Shaping an antibody against a Sphingomonadales RNA-binding protein

A leucine near the end of the target chain sits on a strand, with several antibody side chains gathered around it. The target is an RNA-binding protein from Sphingomonadales, or possibly one domain of it, and the binder is an antibody Fv. All structures and changes in binding here are computed, and none is confirmed by measurement.

Target sequence: MRIDKLLFFLRFAKSRTLAQGWAEAGHIRVNGRRVEKASAPIAKGDVITMPIGEAVVTLKLLSLPVRRGPACEAQLCYQLID

Starting antibody: VH: QVQLQESGAELVRPGASVKLSCKASGYTILVLWMNWVKQRPGQGLEWIGNIYALEDEINYNQKFKDKATLTVDKSSNTAYIQLSSPTSEDSAVYYCTRINNGIYYWGQGTTLTVSA VL: DIQLTQSPALMSASPGEKVTMTCSASSSVSNIYWYQQKPRSSPKPWIYLTNKLASGVPARFSGSGSGTSYSLTISSMEAEDAATYYCQQYSNNKLTFGGGTKLELK

Predicted structure:
Amino acid sequence: MRIDKLLFFLRFAKSRTLAQGWAEAGHIRVNGRRVEKASAPIAKGDVITMPIGEAVVTLKLLSLPVRRGPACEAQLCYQLID
Amino acid sequence: QVQLQESGAELVRPGASVKLSCKASGYTILVLWMNWVKQRPGQGLEWIGNIYALEDEINYNQKFKDKATLTVDKSSNTAYIQLSSPTSEDSAVYYCTRINNGIYYWGQGTTLTVSA
Amino acid sequence: DIQLTQSPALMSASPGEKVTMTCSASSSVSNIYWYQQKPRSSPKPWIYLTNKLASGVPARFSGSGSGTSYSLTISSMEAEDAATYYCQQYSNNKLTFGGGTKLELK
């Protein structure tokens, strides 16, 4: 699954275009490595680190979302790493 | 370490609006739902509502829609519940709780007593 | 909205007895969560995602069920298991709690 689609489906980005911009700007790390392409592959079990507001958020991907559903559905796909 | 620290016990007179707080540490409250739960002495748990600060989304149990107002102060990482026009029926322990994919973390609870 | 009905409301068990309590939903749910609560304490997560034990929960506890019918089982009652147990579901951004089962030591 593409990182831009994941960010859009998980409701971290309000559009695919914003998600593409985030990935291309190098703001996101997957398993500790910076991603620079919106098409970067994402799989179940990956650890994603990104800025949200003024905080850095790290999450583990527990399942792949199949659509952009409500926030409660999106939240089931990941676990925040505290 | 994650902590949800709720404000201290409160004693208020009927009609005197009250605001209870739940300060999160060890994570940002922006990315997880914060829930509020009421428990009257010797009674069960009632869900009041929740707030998702990232998208400014708030849901209320209809029973509490005109009683409770949920807010978040993002800069202090603190969630609030404000109770309007308290009565003795509002005397209870109020819990904040977050969900992290099937795992709930609970605050210690705030006891609110509304004097007669 | 989904309603959860717990049965029985009150029960007793002697040490070593098998205990089973139920949680029935008014319509199908994906998962049920269970909490243990003792007097003057906050509810403690006990069983999550229907059948997974929370950290520190003894292996004598188990959860099962699907659809509208769920249960919590203690294979062998211990004195410290006396508490009130609540079931809970989460769907459509709303939480619903059962009325609780109070388990007393006989």

Numbering runs sequentially along each chain. Antibody residues are marked heavy-chain or light-chain, and all others belong to the target. Each mutant is built on and compared with the current lead, initially the starting antibody.

Could heavy-chain N101I cost the binder some of its grip? Prediction: yes, the grip loosens greatly. In CDR-H3, the asparagine rests against Leu62 and Leu76 and hydrogen-bonds to the Leu76 backbone. Isoleucine might suit those leucines, but its side chain cannot make that bond, and the mutant finds no reliable pose.

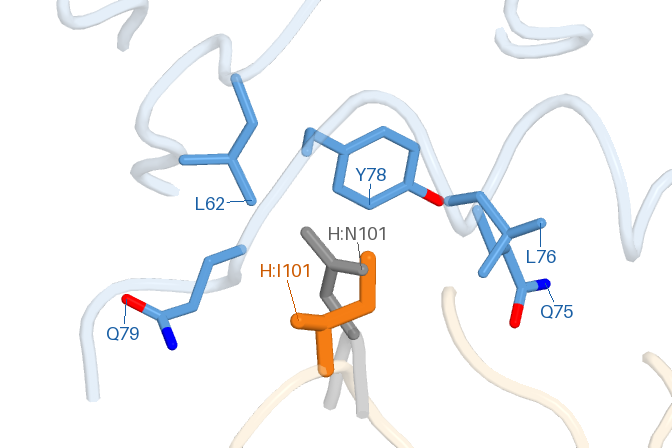
Heavy-chain N101I near Leu62, Leu76 and Gln79, with the old side chain gray, the new one orange and target residues blue. Here and below, any dashes link polar atoms that lie close in one sampled model; the discussion ignores those that don't recur across predictions.

If we make light-chain N93Y, do we lose affinity? Prediction: yes, affinity falls steeply. This CDR-L3 asparagine lies against Cys72, in a target helix. With tyrosine the complex cannot be placed with confidence, perhaps because the ring needs more room.

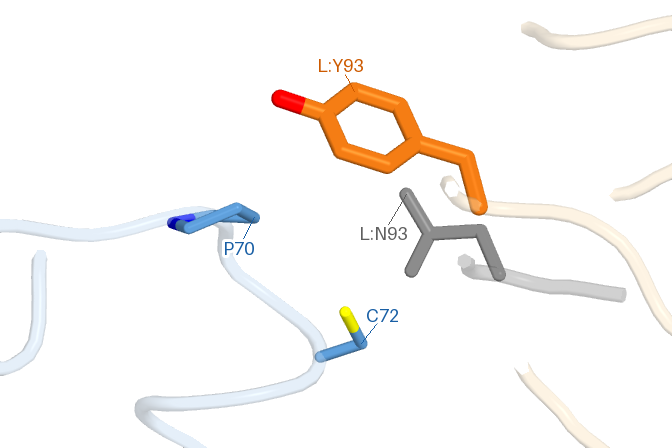
Light-chain N93Y beside Pro70 and Cys72.

Should we expect heavy-chain L54D to boost binding? Prediction: no, expect a large decline. The CDR-H2 leucine meets the ring of Phe12, a natural nonpolar pairing. Aspartate brings a charge that is costly to shield from water, which may explain why no dependable pose emerges.

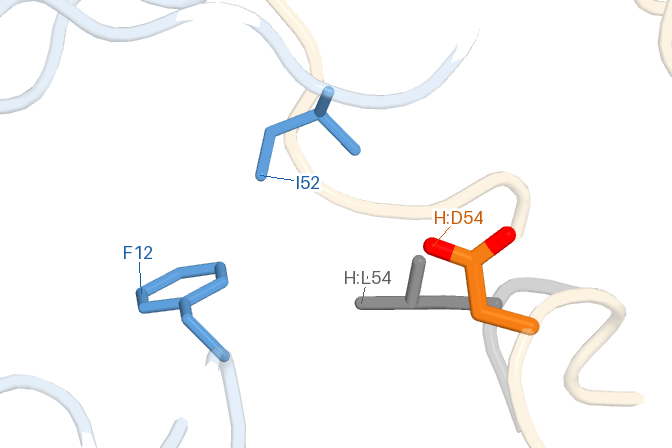
Heavy-chain L54D, laid onto the earlier design's pose, near Phe12 and Ile52.

Which way does binding move with heavy-chain T28W? Prediction: downward, and far. The small CDR-H1 threonine touches Ala55, on a target strand. Tryptophan leaves the pose uncertain, so its bulk may be hard to accommodate.

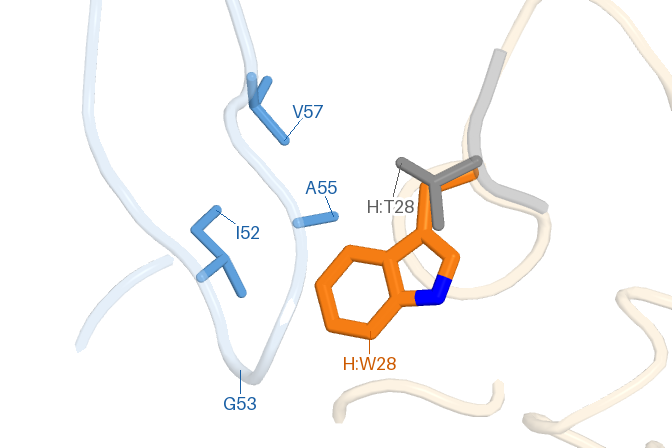
Heavy-chain T28W near Ile52, Gly53, Ala55 and Val57.

Does heavy-chain L54R bind more tightly than the current lead? Prediction: no, much less tightly. Arginine keeps leucine's contact with Phe12, bonds to that residue's backbone and reaches Ile52, while heavy-chain Glu57 gains a salt bridge to Arg11. These gains do not explain the decline. Since aspartate also fares badly, this nonpolar patch probably disfavors either charge.

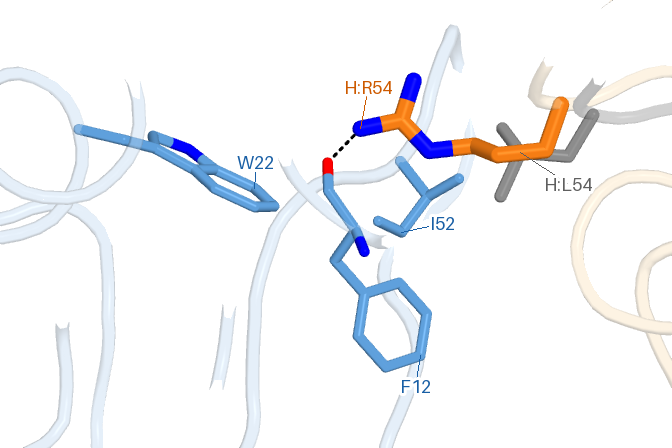
Heavy-chain L54R near Phe12, Trp22 and Ile52.

Could heavy-chain N100S weaken the hold on the target? Prediction: yes, the hold weakens. This CDR-H3 asparagine lies along Gln79 and Leu80 and hydrogen-bonds to the Leu80 backbone. The shorter serine only grazes Leu80. CDR-H2 gains contacts, but heavy-chain Leu32 leaves Leu80 and the backbone of heavy-chain Val31 loses its bond to Tyr78.

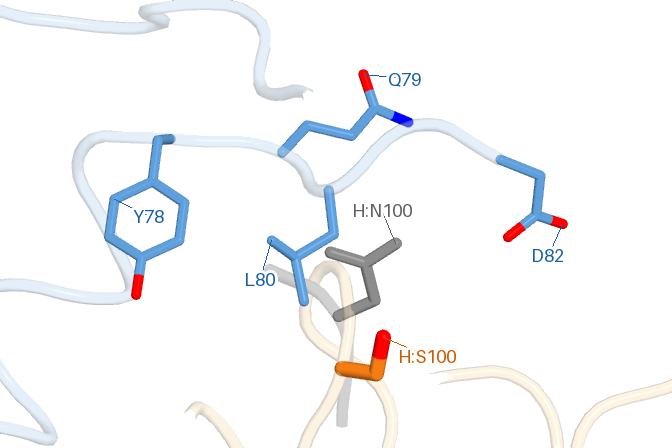
Heavy-chain N100S beside Tyr78, Gln79, Leu80 and Asp82.

Do we give up affinity with heavy-chain N100L? Prediction: yes, affinity falls. Leucine is close to asparagine in size and still touches Leu80, but cannot replace its hydrogen bond. The pose shifts, and heavy-chain Val31 lets go of Tyr78 and Leu80. Filling the space seems insufficient without the amide.

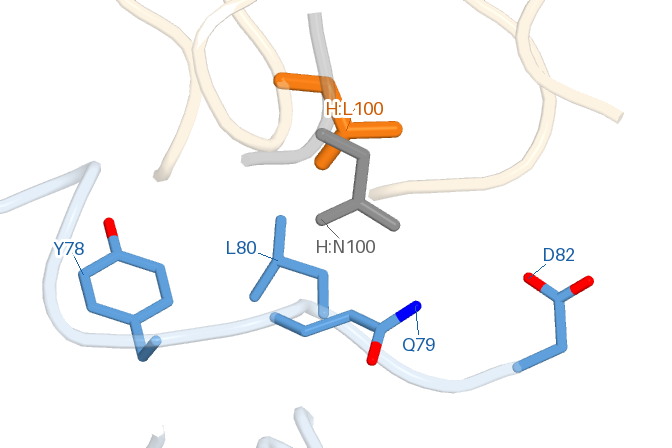
Heavy-chain N100L beside Tyr78, Gln79 and Leu80.

Should we expect a boost from heavy-chain W33F? Prediction: yes, a boost is likely. The CDR-H1 tryptophan only brushes Ala71, Cys72 and Gln75. Phenylalanine settles against Ala71 and bonds through its backbone to Gln75, while light-chain Asn93 gains bonds to the Ala71 and Cys72 backbones. A smaller ring may let the helix sit better, outweighing losses that include the salt bridge from heavy-chain Arg98 to Asp82. This mutant becomes the current lead.

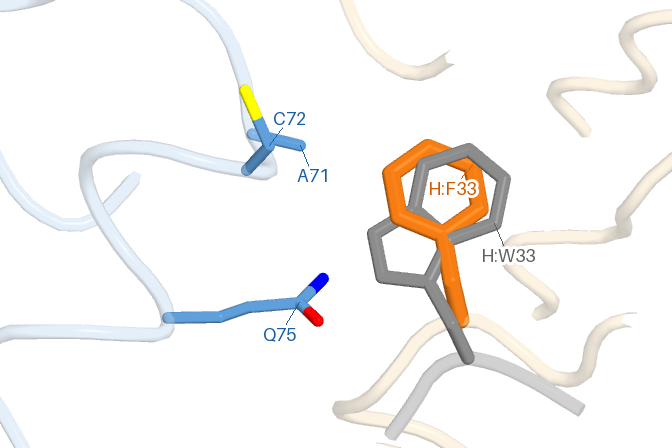
Heavy-chain W33F facing Ala71, Cys72 and Gln75.

In which direction does heavy-chain E55Y take binding? Prediction: sharply downward. The CDR-H2 glutamate forms a salt bridge with Arg11, in a target loop. Tyrosine touches Arg11 and Lys14 and bonds to the backbone from Arg11 through Ala13, and heavy-chain Glu57 pairs with Arg11. Apparently none of this replaces a negative charge at this position.

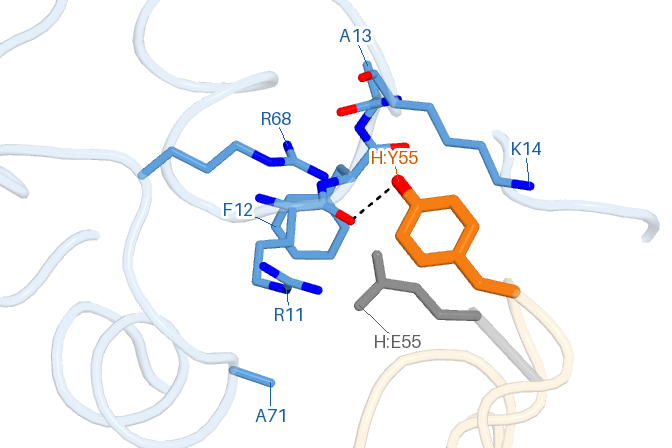
Heavy-chain E55Y near Arg11, Phe12, Lys14 and Arg68.

Is heavy-chain N100Y a tighter binder than the current lead? Prediction: no, it is far weaker. Tyrosine touches Leu80 and bonds to Asp82, but gives up asparagine's bond to the Leu80 backbone. Heavy-chain Val31 loses Tyr78 and Leu80, and heavy-chain Phe33 loses Gln75. A hydrogen bond to another partner seems a poor substitute.

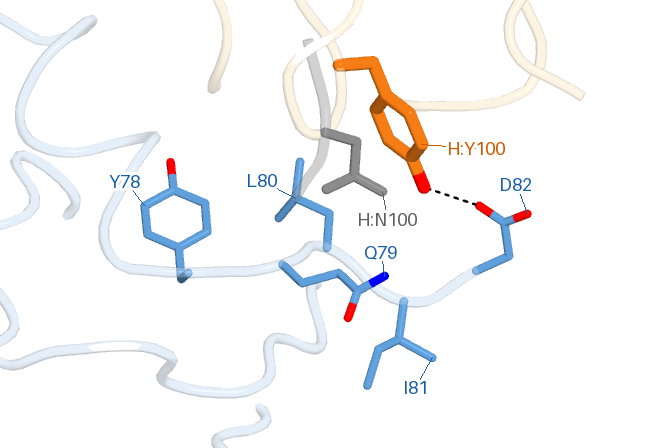
Heavy-chain N100Y beside Gln79, Leu80 and Asp82.

Could heavy-chain L30F loosen the grip? Prediction: yes, it loosens. Leucine in CDR-H1 rests on Ile52, whereas phenylalanine meets Ala55 instead. Both pairings are nonpolar, but the little alanine probably offers less surface to bury.

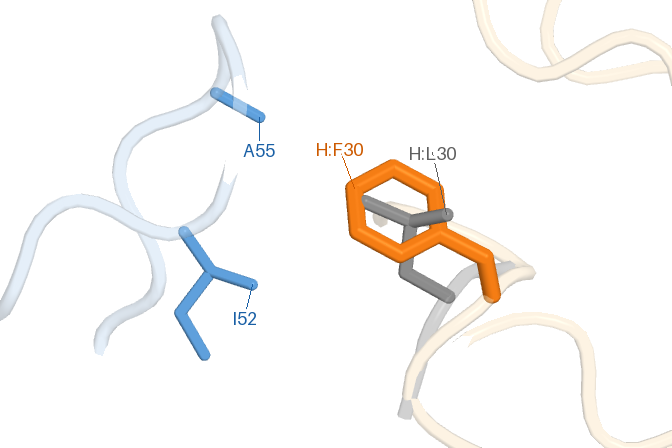
Heavy-chain L30F near Ile52 and Ala55.

If we make heavy-chain F33V, do we lose affinity? Prediction: no, we gain it. Valine keeps the Ala71 contact and the backbone bond to Gln75, and also fits against Cys72 and Gln75. Heavy-chain Val31 now bonds to Gln75 and heavy-chain Tyr52 to the Arg11 backbone, though light-chain Asn93 loses its bonds to the helix. A compact side chain seems to nest better here than either aromatic. This swap is carried forward into the current lead.

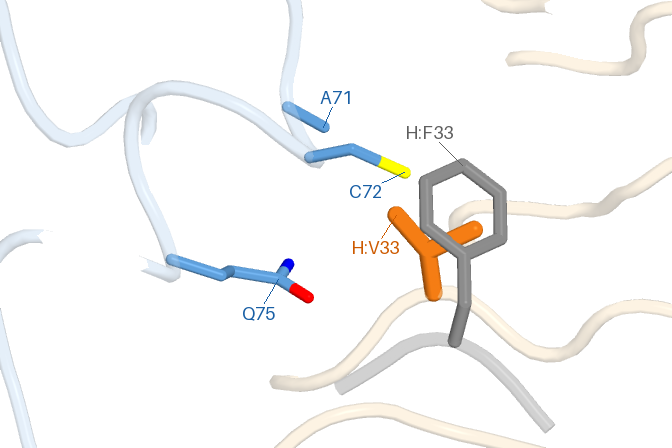
Heavy-chain F33V facing Ala71, Cys72 and Gln75.

Should we expect heavy-chain Y52S to improve binding? Prediction: no, expect a steep decline. The CDR-H2 tyrosine spans Arg11 and Ala71 and bonds to the Arg11 backbone. Serine has a hydroxyl too, but makes no lasting contact, and heavy-chain Val33 slips off Ala71 and Cys72. The ring's reach probably helps hold loop and helix against the antibody together.

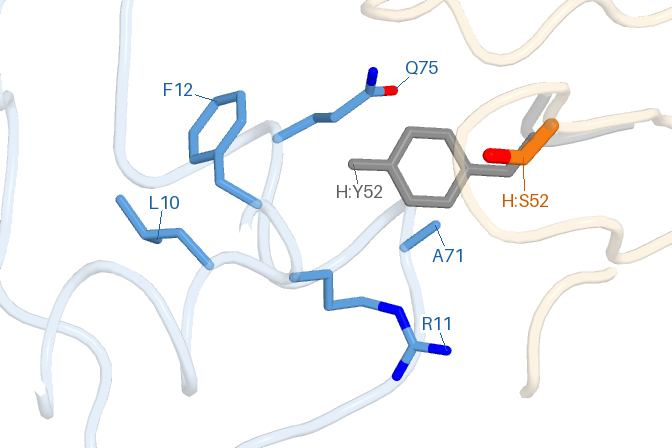
Heavy-chain Y52S near Arg11, Phe12, Ala71 and Gln75.

Which way does binding go with heavy-chain G102Q? Prediction: upward, binding improves. The CDR-H3 glycine has no side chain and scarcely meets Leu76. Glutamine lies against Leu62 and Leu76 and bonds to the Leu76 backbone, as heavy-chain Asn101 does in the starting antibody. This combination appears to outweigh the lost contacts of heavy-chain Glu55 with Lys14 and heavy-chain Glu57 with Arg11. The current lead takes on this swap.

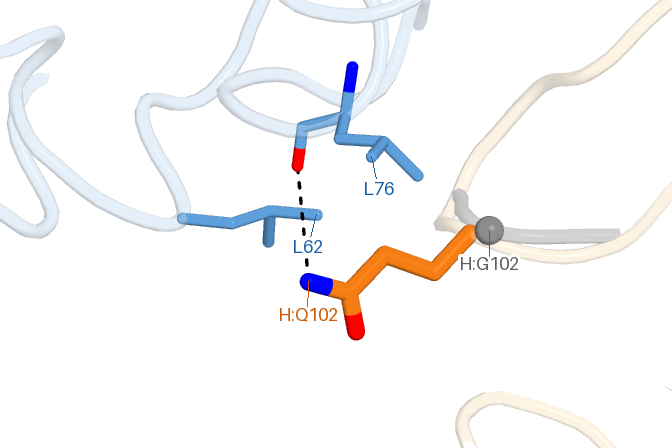
Heavy-chain G102Q beside Leu62 and Leu76.

Does light-chain Y90N bind more tightly than the current lead? Prediction: no, about as tightly. The CDR-L3 tyrosine covers Cys72 and Glu73, while asparagine just skims Cys72. Heavy-chain Val33 loses Ala71, but light-chain Asn93 gains a bond to the Cys72 backbone, perhaps compensating. The current lead keeps its tyrosine.

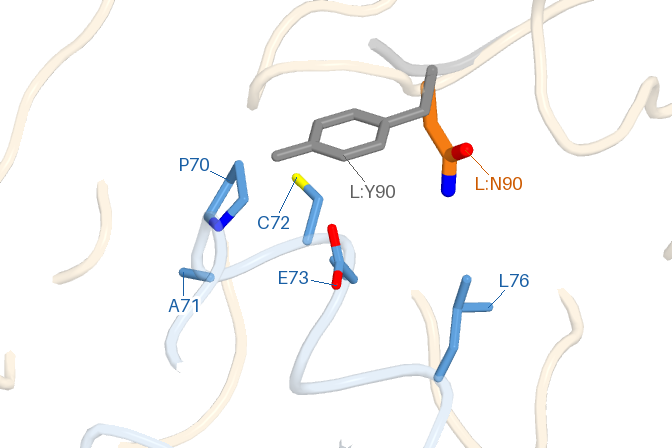
Light-chain Y90N near Cys72, Glu73 and Leu76.

Could heavy-chain L32F cost some grip? Prediction: yes, the grip slackens. This CDR-H1 leucine touches both Gln75 and Leu80, whereas phenylalanine retains only Leu80. Despite gains elsewhere, neighboring heavy-chain Val31 loses its bond to Tyr78, suggesting that the ring disturbs the loop's fit.

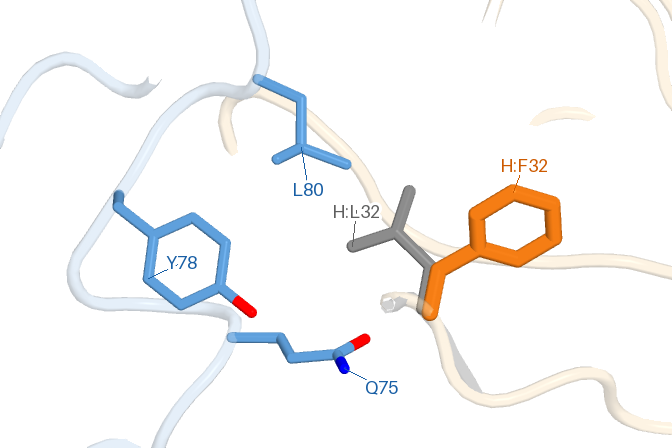
Heavy-chain L32F near Gln75, Tyr78 and Leu80.

Do we lose affinity if we make heavy-chain N101E? Prediction: yes, affinity drops. In the current lead this asparagine rests against Gln79. Glutamate keeps that contact and adds a hydrogen bond, so the contacts leave the decline unexplained. With isoleucine also faring poorly, a small, neutral, polar residue may suit best.

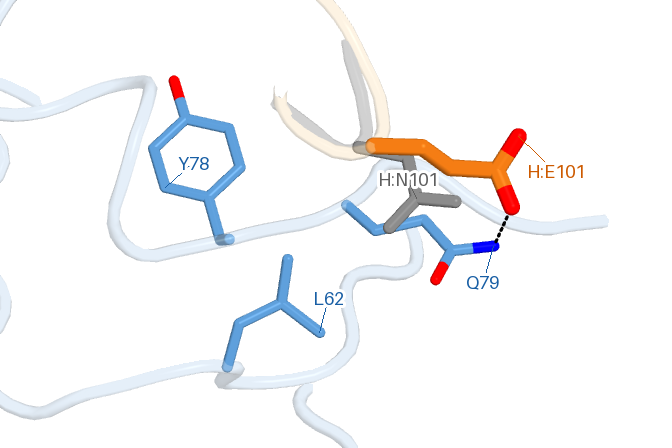
Heavy-chain N101E near Leu62, Tyr78 and Gln79.

Should we expect heavy-chain N100V to boost binding? Prediction: no, expect a decline. Valine holds neither Gln79 nor Leu80 steadily. Heavy-chain Tyr27 picks up a bond to the Leu80 backbone, yet heavy-chain Val31 loses Gln75, Tyr78 and Leu80. Every replacement tried for this asparagine also breaks that Tyr78 bond, so it probably helps keep CDR-H1 seated.

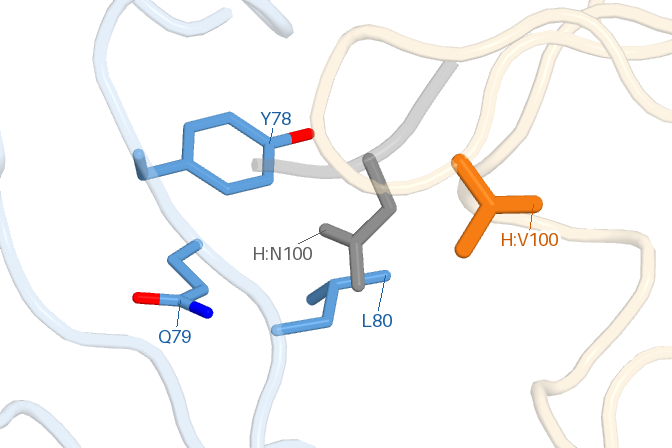
Heavy-chain N100V beside Tyr78, Gln79 and Leu80.

The best design carries heavy-chain W33V, reached by way of phenylalanine, and heavy-chain G102Q. It is predicted to bind far better than the starting antibody, with a confidently modelled interface.

Final antibody: VH: QVQLQESGAELVRPGASVKLSCKASGYTILVLVMNWVKQRPGQGLEWIGNIYALEDEINYNQKFKDKATLTVDKSSNTAYIQLSSPTSEDSAVYYCTRINNQIYYWGQGTTLTVSA VL: DIQLTQSPALMSASPGEKVTMTCSASSSVSNIYWYQQKPRSSPKPWIYLTNKLASGVPARFSGSGSGTSYSLTISSMEAEDAATYYCQQYSNNKLTFGGGTKLELK

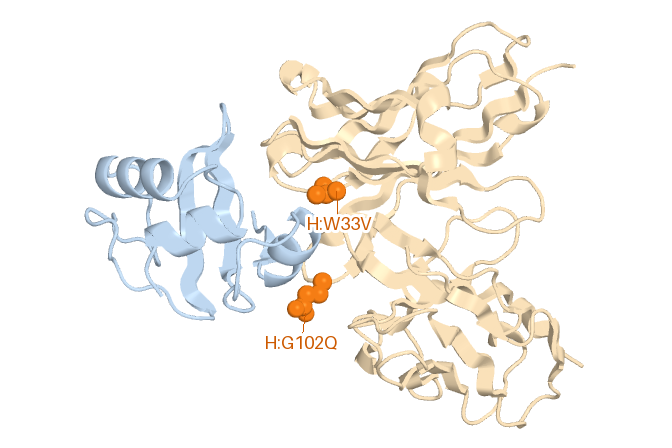
The whole final complex, with the target pale blue, the binder pale orange and side chains that differ from the start as orange spheres.

What does this target want from a binder? Along the strand holding Leu80, the predictions favor heavy-chain Asn100 bonding to the target backbone, with heavy-chain Val31 and Leu32 supplying nonpolar contact. Against the helix, they favor compact valine at heavy-chain 33 and glutamine at heavy-chain 102, which both covers Leu76 and bonds to its backbone. Around Arg11 and Phe12, they favor the long reach of heavy-chain Tyr52, nonpolar heavy-chain Leu54 and negatively charged heavy-chain Glu55. Light-chain 90 appears more forgiving.

The predictions argue against large rings at heavy-chain 28, 30, 32 and 33 or light-chain 93, against charge at heavy-chain 54, and against replacing the asparagines at heavy-chain 100 and 101. They favor side chains matched in size and chemistry to their patch of the target over those that merely add contacts.